# Side-chain replacements in a nanobody against an anti-sigma-factor antagonist

The target was an anti-sigma-factor antagonist from Streptomycetaceae.

Target sequence: MKDEDLFRTRTVVSQDTASLSLEGELDIATAPLLLTAVGRSVRDHPQHLDLDVAALGFCDAAGVRALLQARRVCRAHGTEFRLTGVRPRFHRILAMLRVADLLAGQASPHGIPRVAVSPEPL

Starting nanobody, numbered sequentially along the chain: QVQLVESGGGLVQVGGSLRLSCVVSGSVSNIILIGWYRQAPGKRREMVADILGDEPPEYAGSVKGRFTISRDNAKKTSYLQMNNVKPEDTGVYYCRLLSLESYWGQGTQVTVSS

This is the structural model for those sequences.
């Protein structure tokens, strides 16, 4: 059941950008595959990581936590995290998980750290 | 503890019909999505049909017009009505539920004989 066949990544490096395209479903079983791919993609400190979710058909709260952790990994490497390809159905799933605004897209100019540190499942 | 148990699989002739059931046991609230997936030998698991919130069901193109997903909230049960089955419908069928976390059933085998 938990199966790498439910989640794949494809990486393309171009100039100062690593582009990571996701396919399938992101949940507790597949989150480690995402984080491994992100760690690999930022090892050479690209200026940007574009995480394309256009082919993700499913995401649960564990998947959201993995996306947030991917953003933290990028920050630790000096890499700008950008989420692209958010299709309407994916957005609806995030909205029903009550986290759509956590992935709404723009780098905020500050860490309001402590509230975010207790990232209660939503 | 949330558990999903599928039933209704088995052998069915090409062109025939079969109804799969998935019973949800345990306490679950705020069901966001209920769905059915399948996996044929040597292939990836694929979405067959699902219901997101109160929206109309969605179907994989290969089953549109032949399969119908439904749910009975009083019985905590999801159904997949499979009509006019084809050999390519052979596989293990899994039900799935999303609340905050996602849950899978154990799967039920469907074999379409020619």
């Amino acid at each position: 059941m938990k199966d790498e066949d439910l989640f794949r990544t494809r990486t393309v490096v171009s100039q100062d950008t690593a582009s990571l395209s996701l396919e399938g479903e992101l949940d507790i079983a597949t989150a480690p595959l995402l984080l491994t791919a992100v760690g690999r993609s930022v090892r050479d400190h690209p200026q940007h990581l574009d995480l394309d979710v256009a082919a993700l058909g499913f995401c649960d709260a564990a998947g959201v936590r993995a996306l947030l952790q991917a953003r933290r990994v990028c920050r630790a490497h000096g890499t700008e995290f950008r989420l692209t390809g958010v299709r309407p159905r994916f957005h609806r799933i995030l909205a029903m998980l009550r986290v759509a605004d956590l992935l709404a897209g723009q780098a905020s100019p500050h860490g309001i750290p402590r509230v975010a540190v207790s990232p209660e499942p939503l | 503890q949330v558990q999903l148990v599928e039933s209704g699989g088995g052998l069915v002739q090409v062109g025939g019909s079969l109804r799969l059931s998935c019973v949800v046991s345990g306490s679950v609230s705020n069901i966001i999505l209920i769905g059915w997936y399948r996996q044929a030998p040597g292939k990836r698991r694929e979405m067959v049909a699902d219901i997101l919130g109160d929206e109309p069901p969605e179907y994989a193109g290969s089953v549109k017009g032949r399969f119908t997903i439904s749910r009975d909230n009083a019985k905590k049960t999801s159904y997949l009505q499979m009509n006019n089955v084809k050999p390519e419908d052979t596989g293990v069928y899994y039900c799935r539920l999303l609340s905050l976390e996602s849950y899978w059933g154990q799967g039920t085998q469907v074999t379409v004989s020619s």

All structures and binding effects described here were computed, and none was measured.

## Round 1: R96->K

Replacing R96 with lysine in the binder's CDR3 lowered predicted affinity relative to the starting design, which served as the first parent. The arginine had formed salt bridges with target E25 and D27 and rested against target F58. Lysine keeps the positive charge, yet this variant could not be placed reliably on the target, so no new contacts were available to explain the drop. The parent was kept.

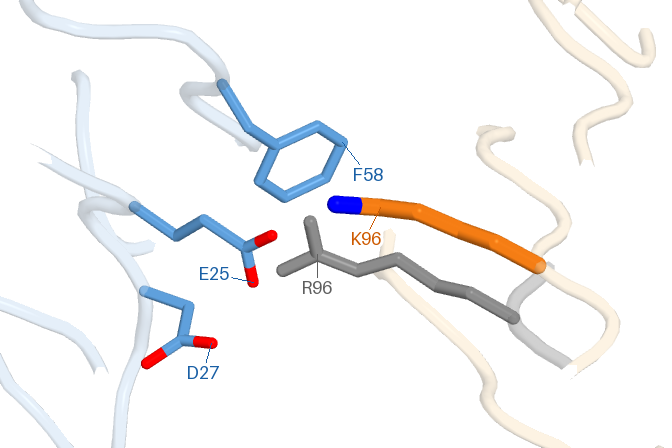
R96->K near target E25, D27 and F58, with the old side chain in gray, the new one in orange and target residues in blue. The close-ups each come from a single predicted structure, whose polar contacts are dashed; the text goes by what most predictions agree on, which may be fewer bonds.

## Round 2: D50->R

The CDR2 replacement D50->R was expected to hurt binding and was set aside. Binder D50 had made a salt bridge with R89, in a target helix. The variant had no dependable binding position, plausibly because an attractive pair of charges had become a repulsive one.

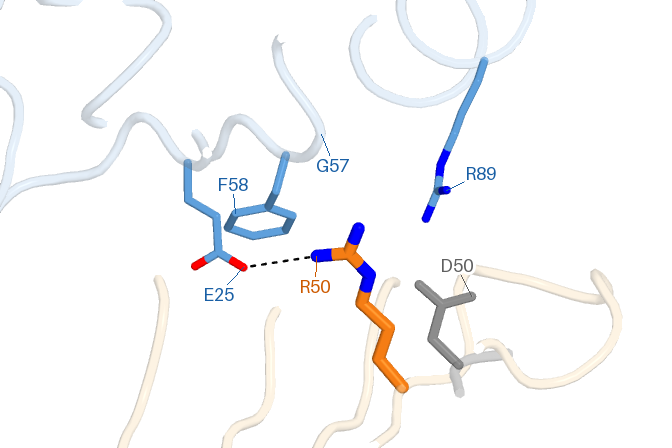
D50->R with target E25, G57, F58 and R89.

## Round 3: L100->V

L100->V, in CDR3, left predicted affinity essentially unchanged, and the parent stayed. Leucine and valine made the same hydrogen bond from their backbone to that of target A61. Such a bond needs no particular side chain, which may explain the tolerance. Binder E58 also gained a close contact with target R89, without evident benefit.

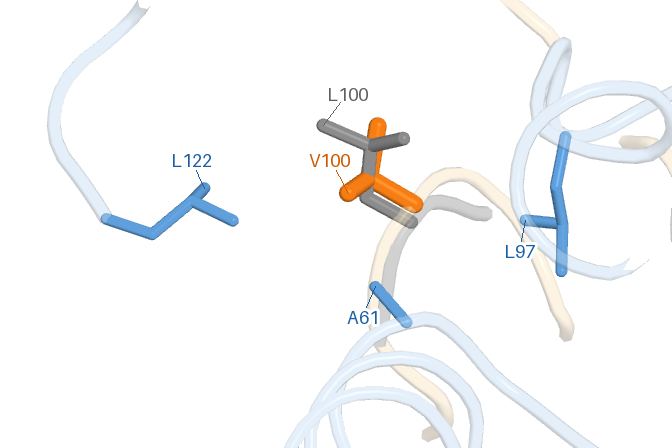
L100->V with target A61, L97 and L122.

## Round 4: E55->W

With E55->W in CDR2, the modelled interface improved. The glutamate had touched only target R92, forming a salt bridge with it, whereas tryptophan lay against target P88, R89 and R92. A broad aromatic ring suits proline rings and the long side chains of arginines, so the wider coverage probably helped.

Binder D54 took over the salt bridge to R92, and binder L33 reached target F58, although binder L52 lost contact with target M96. This variant became the parent.

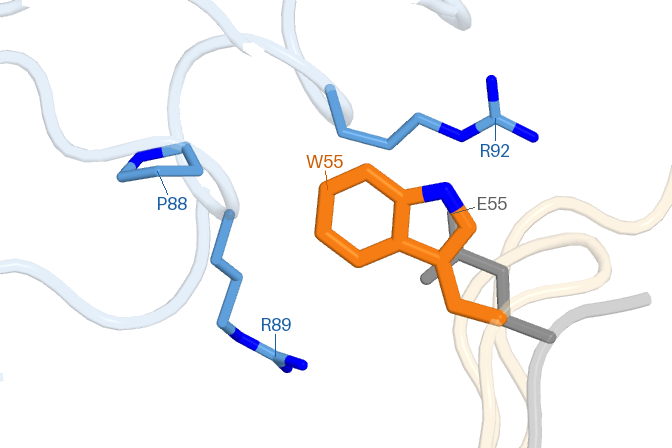
E55->W with target P88, R89 and R92.

## Round 5: W55->F

Phenylalanine at the same CDR2 position gave a much poorer predicted binder. Where tryptophan had covered target P88, R89 and R92, the smaller ring yielded no trustworthy complex. Aromatic character alone was apparently insufficient, and the size or shape of tryptophan's double ring may have mattered. W55 was retained.

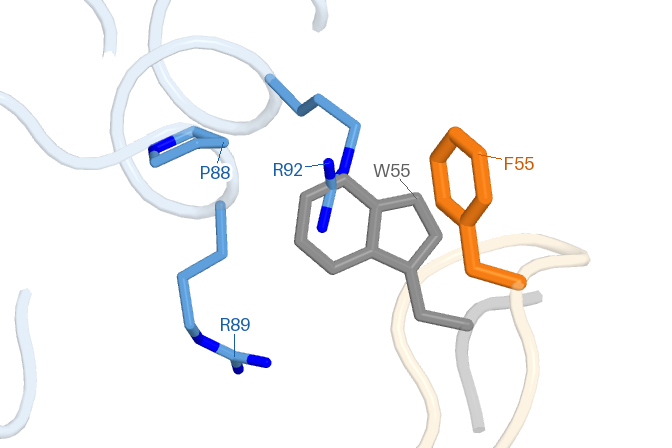
W55->F with target P88, R89 and R92.

## Round 6: S99->R

S99->R, in CDR3, made no appreciable difference to predicted binding. Serine only grazed target L97, and the much longer arginine did no more. A side chain with so little involvement can probably change size and charge at little cost, but here it also gained nothing. The parent kept its serine.

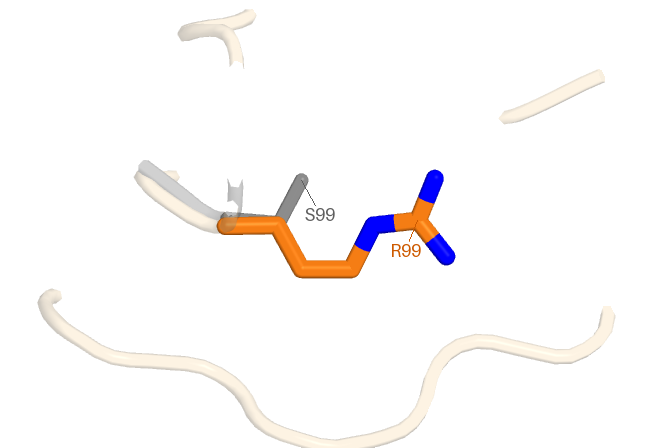
S99->R, with no target residue close enough to be drawn.

## Round 7: L98->W

The CDR3 replacement L98->W was predicted to diminish binding sharply and was dropped. Leucine had nestled against F58 and D60 in a target loop. With tryptophan, the binder's placement became uncertain. One reasonable inference is that this site fitted a medium-sized hydrophobic side chain and lacked room for a rigid double ring.

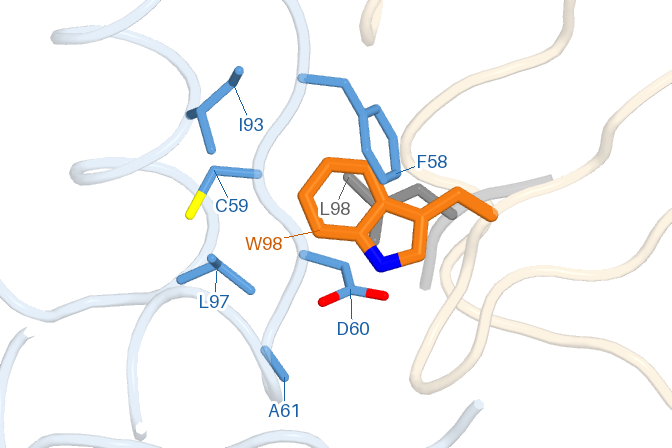
L98->W with target F58, C59, D60, A61, I93 and L97.

## Round 8: D50->Q

Predicted affinity was far lower after D50->Q in CDR2. Glutamine can form hydrogen bonds, but it cannot reproduce the aspartate's salt bridge to target R89, and no reliable complex emerged. Since glutamine is both neutral and longer, this round could not separate charge from fit. D50 remained.

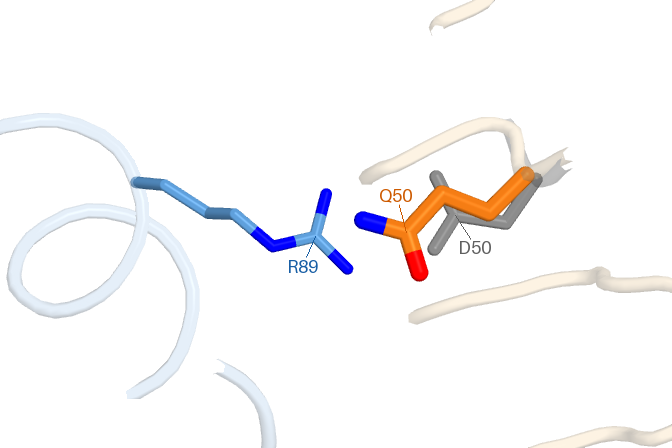
D50->Q near target R89, with the variant overlaid on the earlier design's pose.

## Round 9: L52->Q

The modelled interface deteriorated greatly with L52->Q, also in CDR2. In the parent, leucine sat against target R89, R92 and I93. The glutamine variant had no well-defined position on the target. Isoleucine and the hydrocarbon stems of arginines offer a greasy surface, which a polar amide probably matched badly. The leucine was kept.

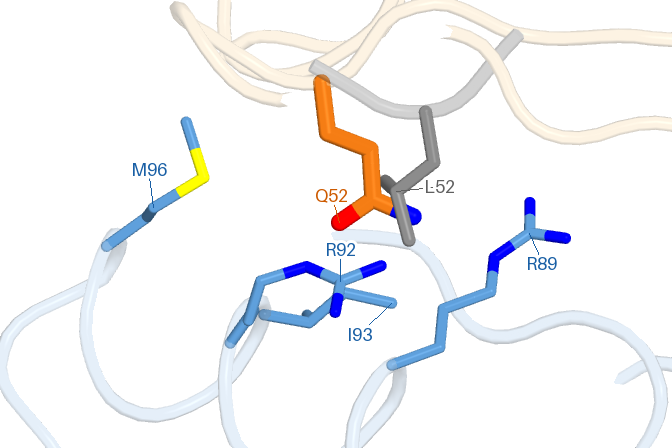
L52->Q with target R89, R92, I93 and M96.

## Round 10: R96->K

R96->K in CDR3, now made in the parent carrying W55, was predicted to boost binding. Lysine preserved the arginine's salt bridge to target E25 and its contact with target F58. It gave up the bridge to target D27, and binder S102 lost its close packing against target D60.

These contacts did not explain the gain. The same replacement had lowered predicted affinity in round 1, when position 55 was glutamate, which suggested that its effect depended on the rest of the binder. The variant with W55 and K96 became the parent.

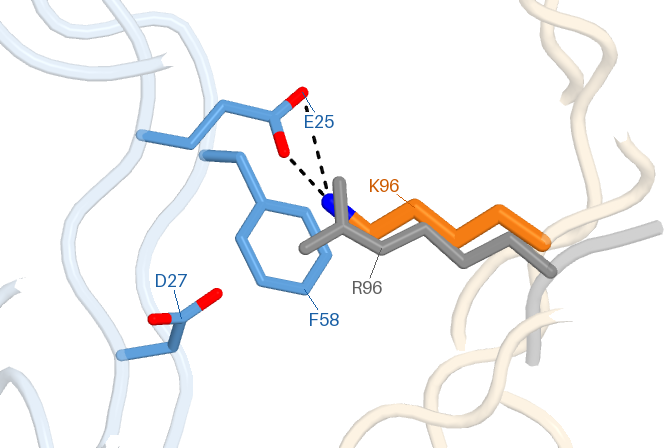
R96->K with target E25, D27 and F58.

## Round 11: D50->N

D50->N in CDR2 produced a far poorer predicted binder, so the parent stood. Asparagine is almost the same size and shape as aspartate but has no charge to pair with target R89, and the complex could not be modelled with confidence. Together with the arginine and glutamine variants, this pointed to the negative charge as the important property at position 50.

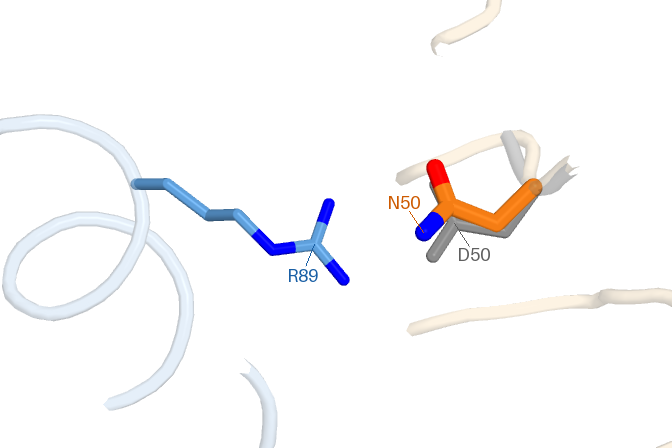
D50->N near target R89, with the variant overlaid on the earlier design's pose.

## Round 12: E58->R

Replacing binder E58 with arginine in CDR2 was expected to hurt binding severely. The glutamate had formed a salt bridge with target R89. The variant adopted a different pose, in which the new arginine paired with target D44 and pressed against the like-charged target R43. Reversing a charge beside R89 probably disfavored the original arrangement, and the new salt bridge did not compensate. The replacement was discarded.

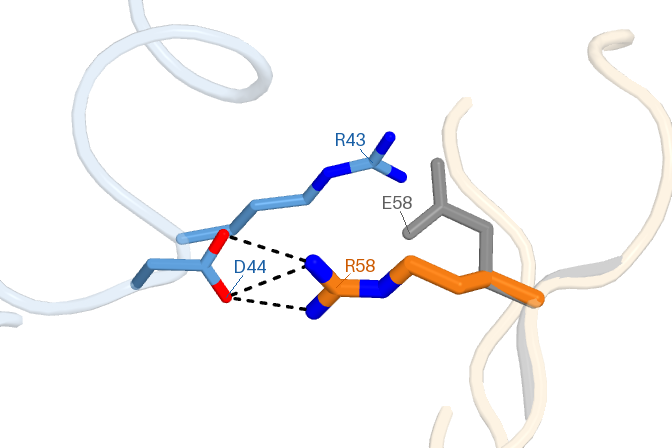
E58->R near target R43 and D44, with the old binder overlaid on the new pose.

## Round 13: W55->D

With W55->D in CDR2, predicted affinity was much lower. Aspartate made a salt bridge to target R92 but gave up tryptophan's broad contact with P88, R89 and R92. Binder D54 lost its own bridge to R92, so the new charge pair merely displaced an existing one. Binder L33 also left target F58, while binder S102 regained its packing against target D60. The parent was unchanged.

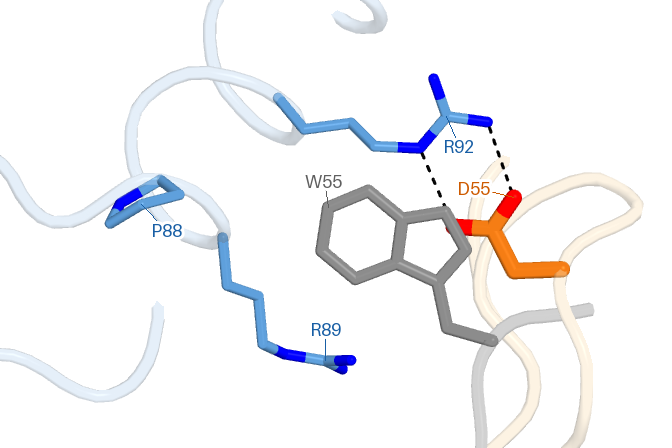
W55->D with target P88, R89 and R92.

## Round 14: D54->E

D54->E, in CDR2, was predicted to diminish binding greatly and was not carried forward. The aspartate had formed a salt bridge with target R92. Glutamate has the same charge and just one more methylene group, yet the variant found no convincing placement. This suggested that side-chain length or local loop geometry mattered here, and that keeping the charge was not enough.

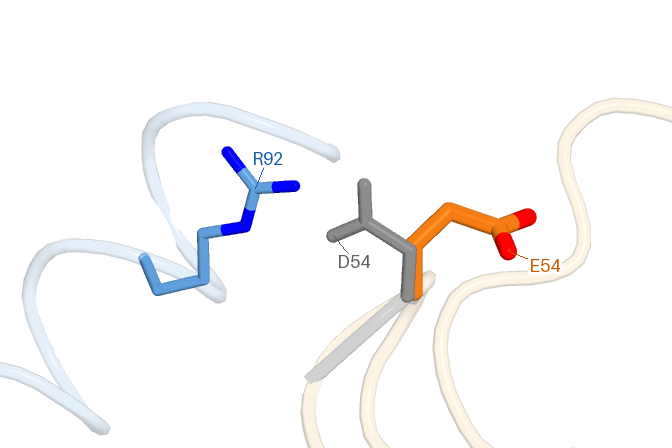
D54->E near target R92, with the variant overlaid on the earlier design's pose.

## Round 15: L100->G

L100->G in CDR3 gave a better predicted binder. The backbone hydrogen bond to target A61 survived, as it had with valine, and binder S102 again fitted closely against target D60. Leucine's side chain had made no notable contact of its own. Glycine may have let the loop settle more comfortably, through lower bulk or greater backbone freedom. G100 joined W55 and K96 in the new parent.

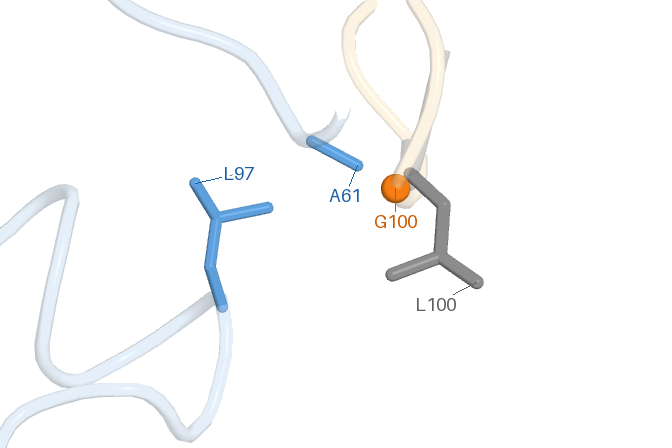
L100->G with target A61 and L97.

## Round 16: W55->D

The modelled interface deteriorated when W55->D was made in CDR2 of the G100 parent, though less steeply than in round 13. Aspartate touched target R92 and formed a salt bridge with it, but the contacts with P88 and R89 disappeared, as did binder D54's bridge. In the framework, binder Q39 gained a hydrogen bond to target D5, and binder R45 met target L6. These additions apparently could not make up for the lost ring, and W55 stayed.

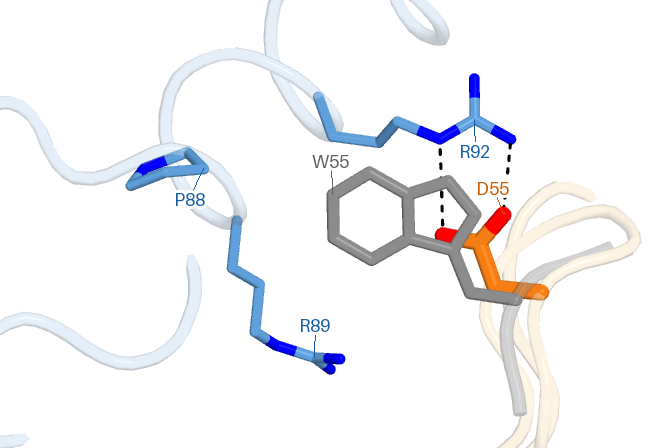
W55->D with target P88, R89 and R92.

## Round 17: L98->K

Predicted affinity fell a long way with L98->K in CDR3. Lysine still touched target F58, but it lost leucine's contact with D60 and formed salt bridges with target D3 and D27 as the pose shifted. Binder I32, Y37 and K96 lost their packing against target L97, E25 and F58, respectively. Binder I32 and L52 now met target F58, and binder R45 met target L6.

The new charge pairs seemed to come at the expense of the overall fit. As with tryptophan, leucine appeared better matched to this site, and it was retained.

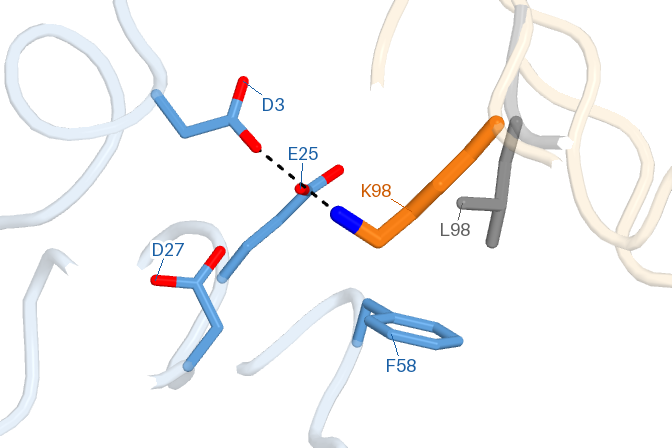
L98->K near target D3, E25, D27 and F58, with the old binder overlaid on the new pose.

## Round 18: L33->I

The CDR1 replacement L33->I was expected to help binding. Leucine had touched target F58, while isoleucine reached both F58 and I93. Moving the side-chain branch closer to the backbone probably gave a better fit between these hydrophobic residues.

Elsewhere, binder K96 gained a salt bridge to target D27, binder L52 lay against target R89, and framework W104 met target L6. Binder R44 lost a hydrogen bond to the backbone of target D5. The replacement was carried forward.

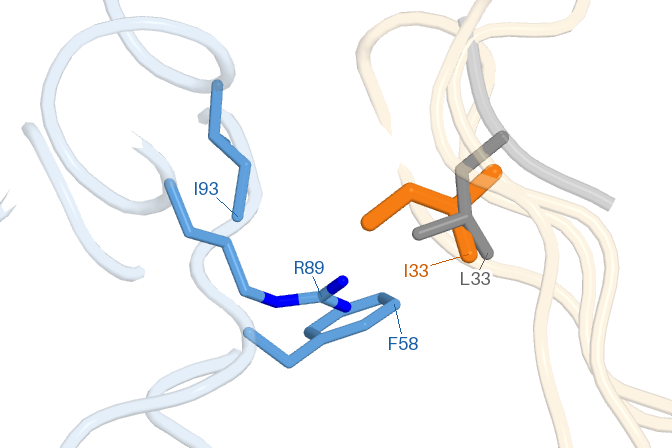
L33->I with target F58, R89 and I93.

## The resulting design

The best design overall combined L33->I, E55->W, R96->K and L100->G. It was a far better predicted binder than the starting nanobody, and its interface was modelled with confidence.

Final sequence: QVQLVESGGGLVQVGGSLRLSCVVSGSVSNIIIIGWYRQAPGKRREMVADILGDWPPEYAGSVKGRFTISRDNAKKTSYLQMNNVKPEDTGVYYCKLLSGESYWGQGTQVTVSS

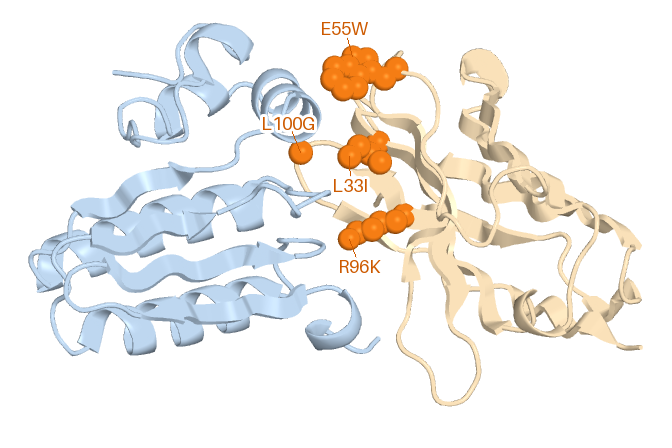
The whole final complex, with the target in pale blue, the binder in pale orange and the side chains that differ from the start as orange spheres.

## What this target wants from a binder

Around target R89 and R92, the predictions favored negative charge combined with nonpolar coverage. That meant aspartate at binder positions 50 and 54, leucine at 52, and tryptophan at 55, spanning target P88 and both arginines. They disfavored a neutral or positive residue at 50, a polar amide at 52, a longer acid at 54, and the smaller side chains tried at 55. Arginine at binder position 58 was also unfavorable.

Around target F58, the predictions favored medium-sized hydrophobic side chains: isoleucine at binder position 33 and leucine at 98, where tryptophan and lysine were both costly. The neighboring target E25 and D27 paired with a positive residue at binder position 96, with lysine preferred only once W55 was present. At target A61 the contact ran through the backbone, and glycine was the best residue tried at binder position 100. Position 99 contributed little.

Binder I32 against target M96 and L97, Y37 against E25, E101 against R65, and S102 against F58 and D60 also supported the modelled interface, but were never varied. Overall, the predictions favored keeping the existing charge pairs and refining the fit around them, and disfavored new salt bridges that cost packing or moved the binder.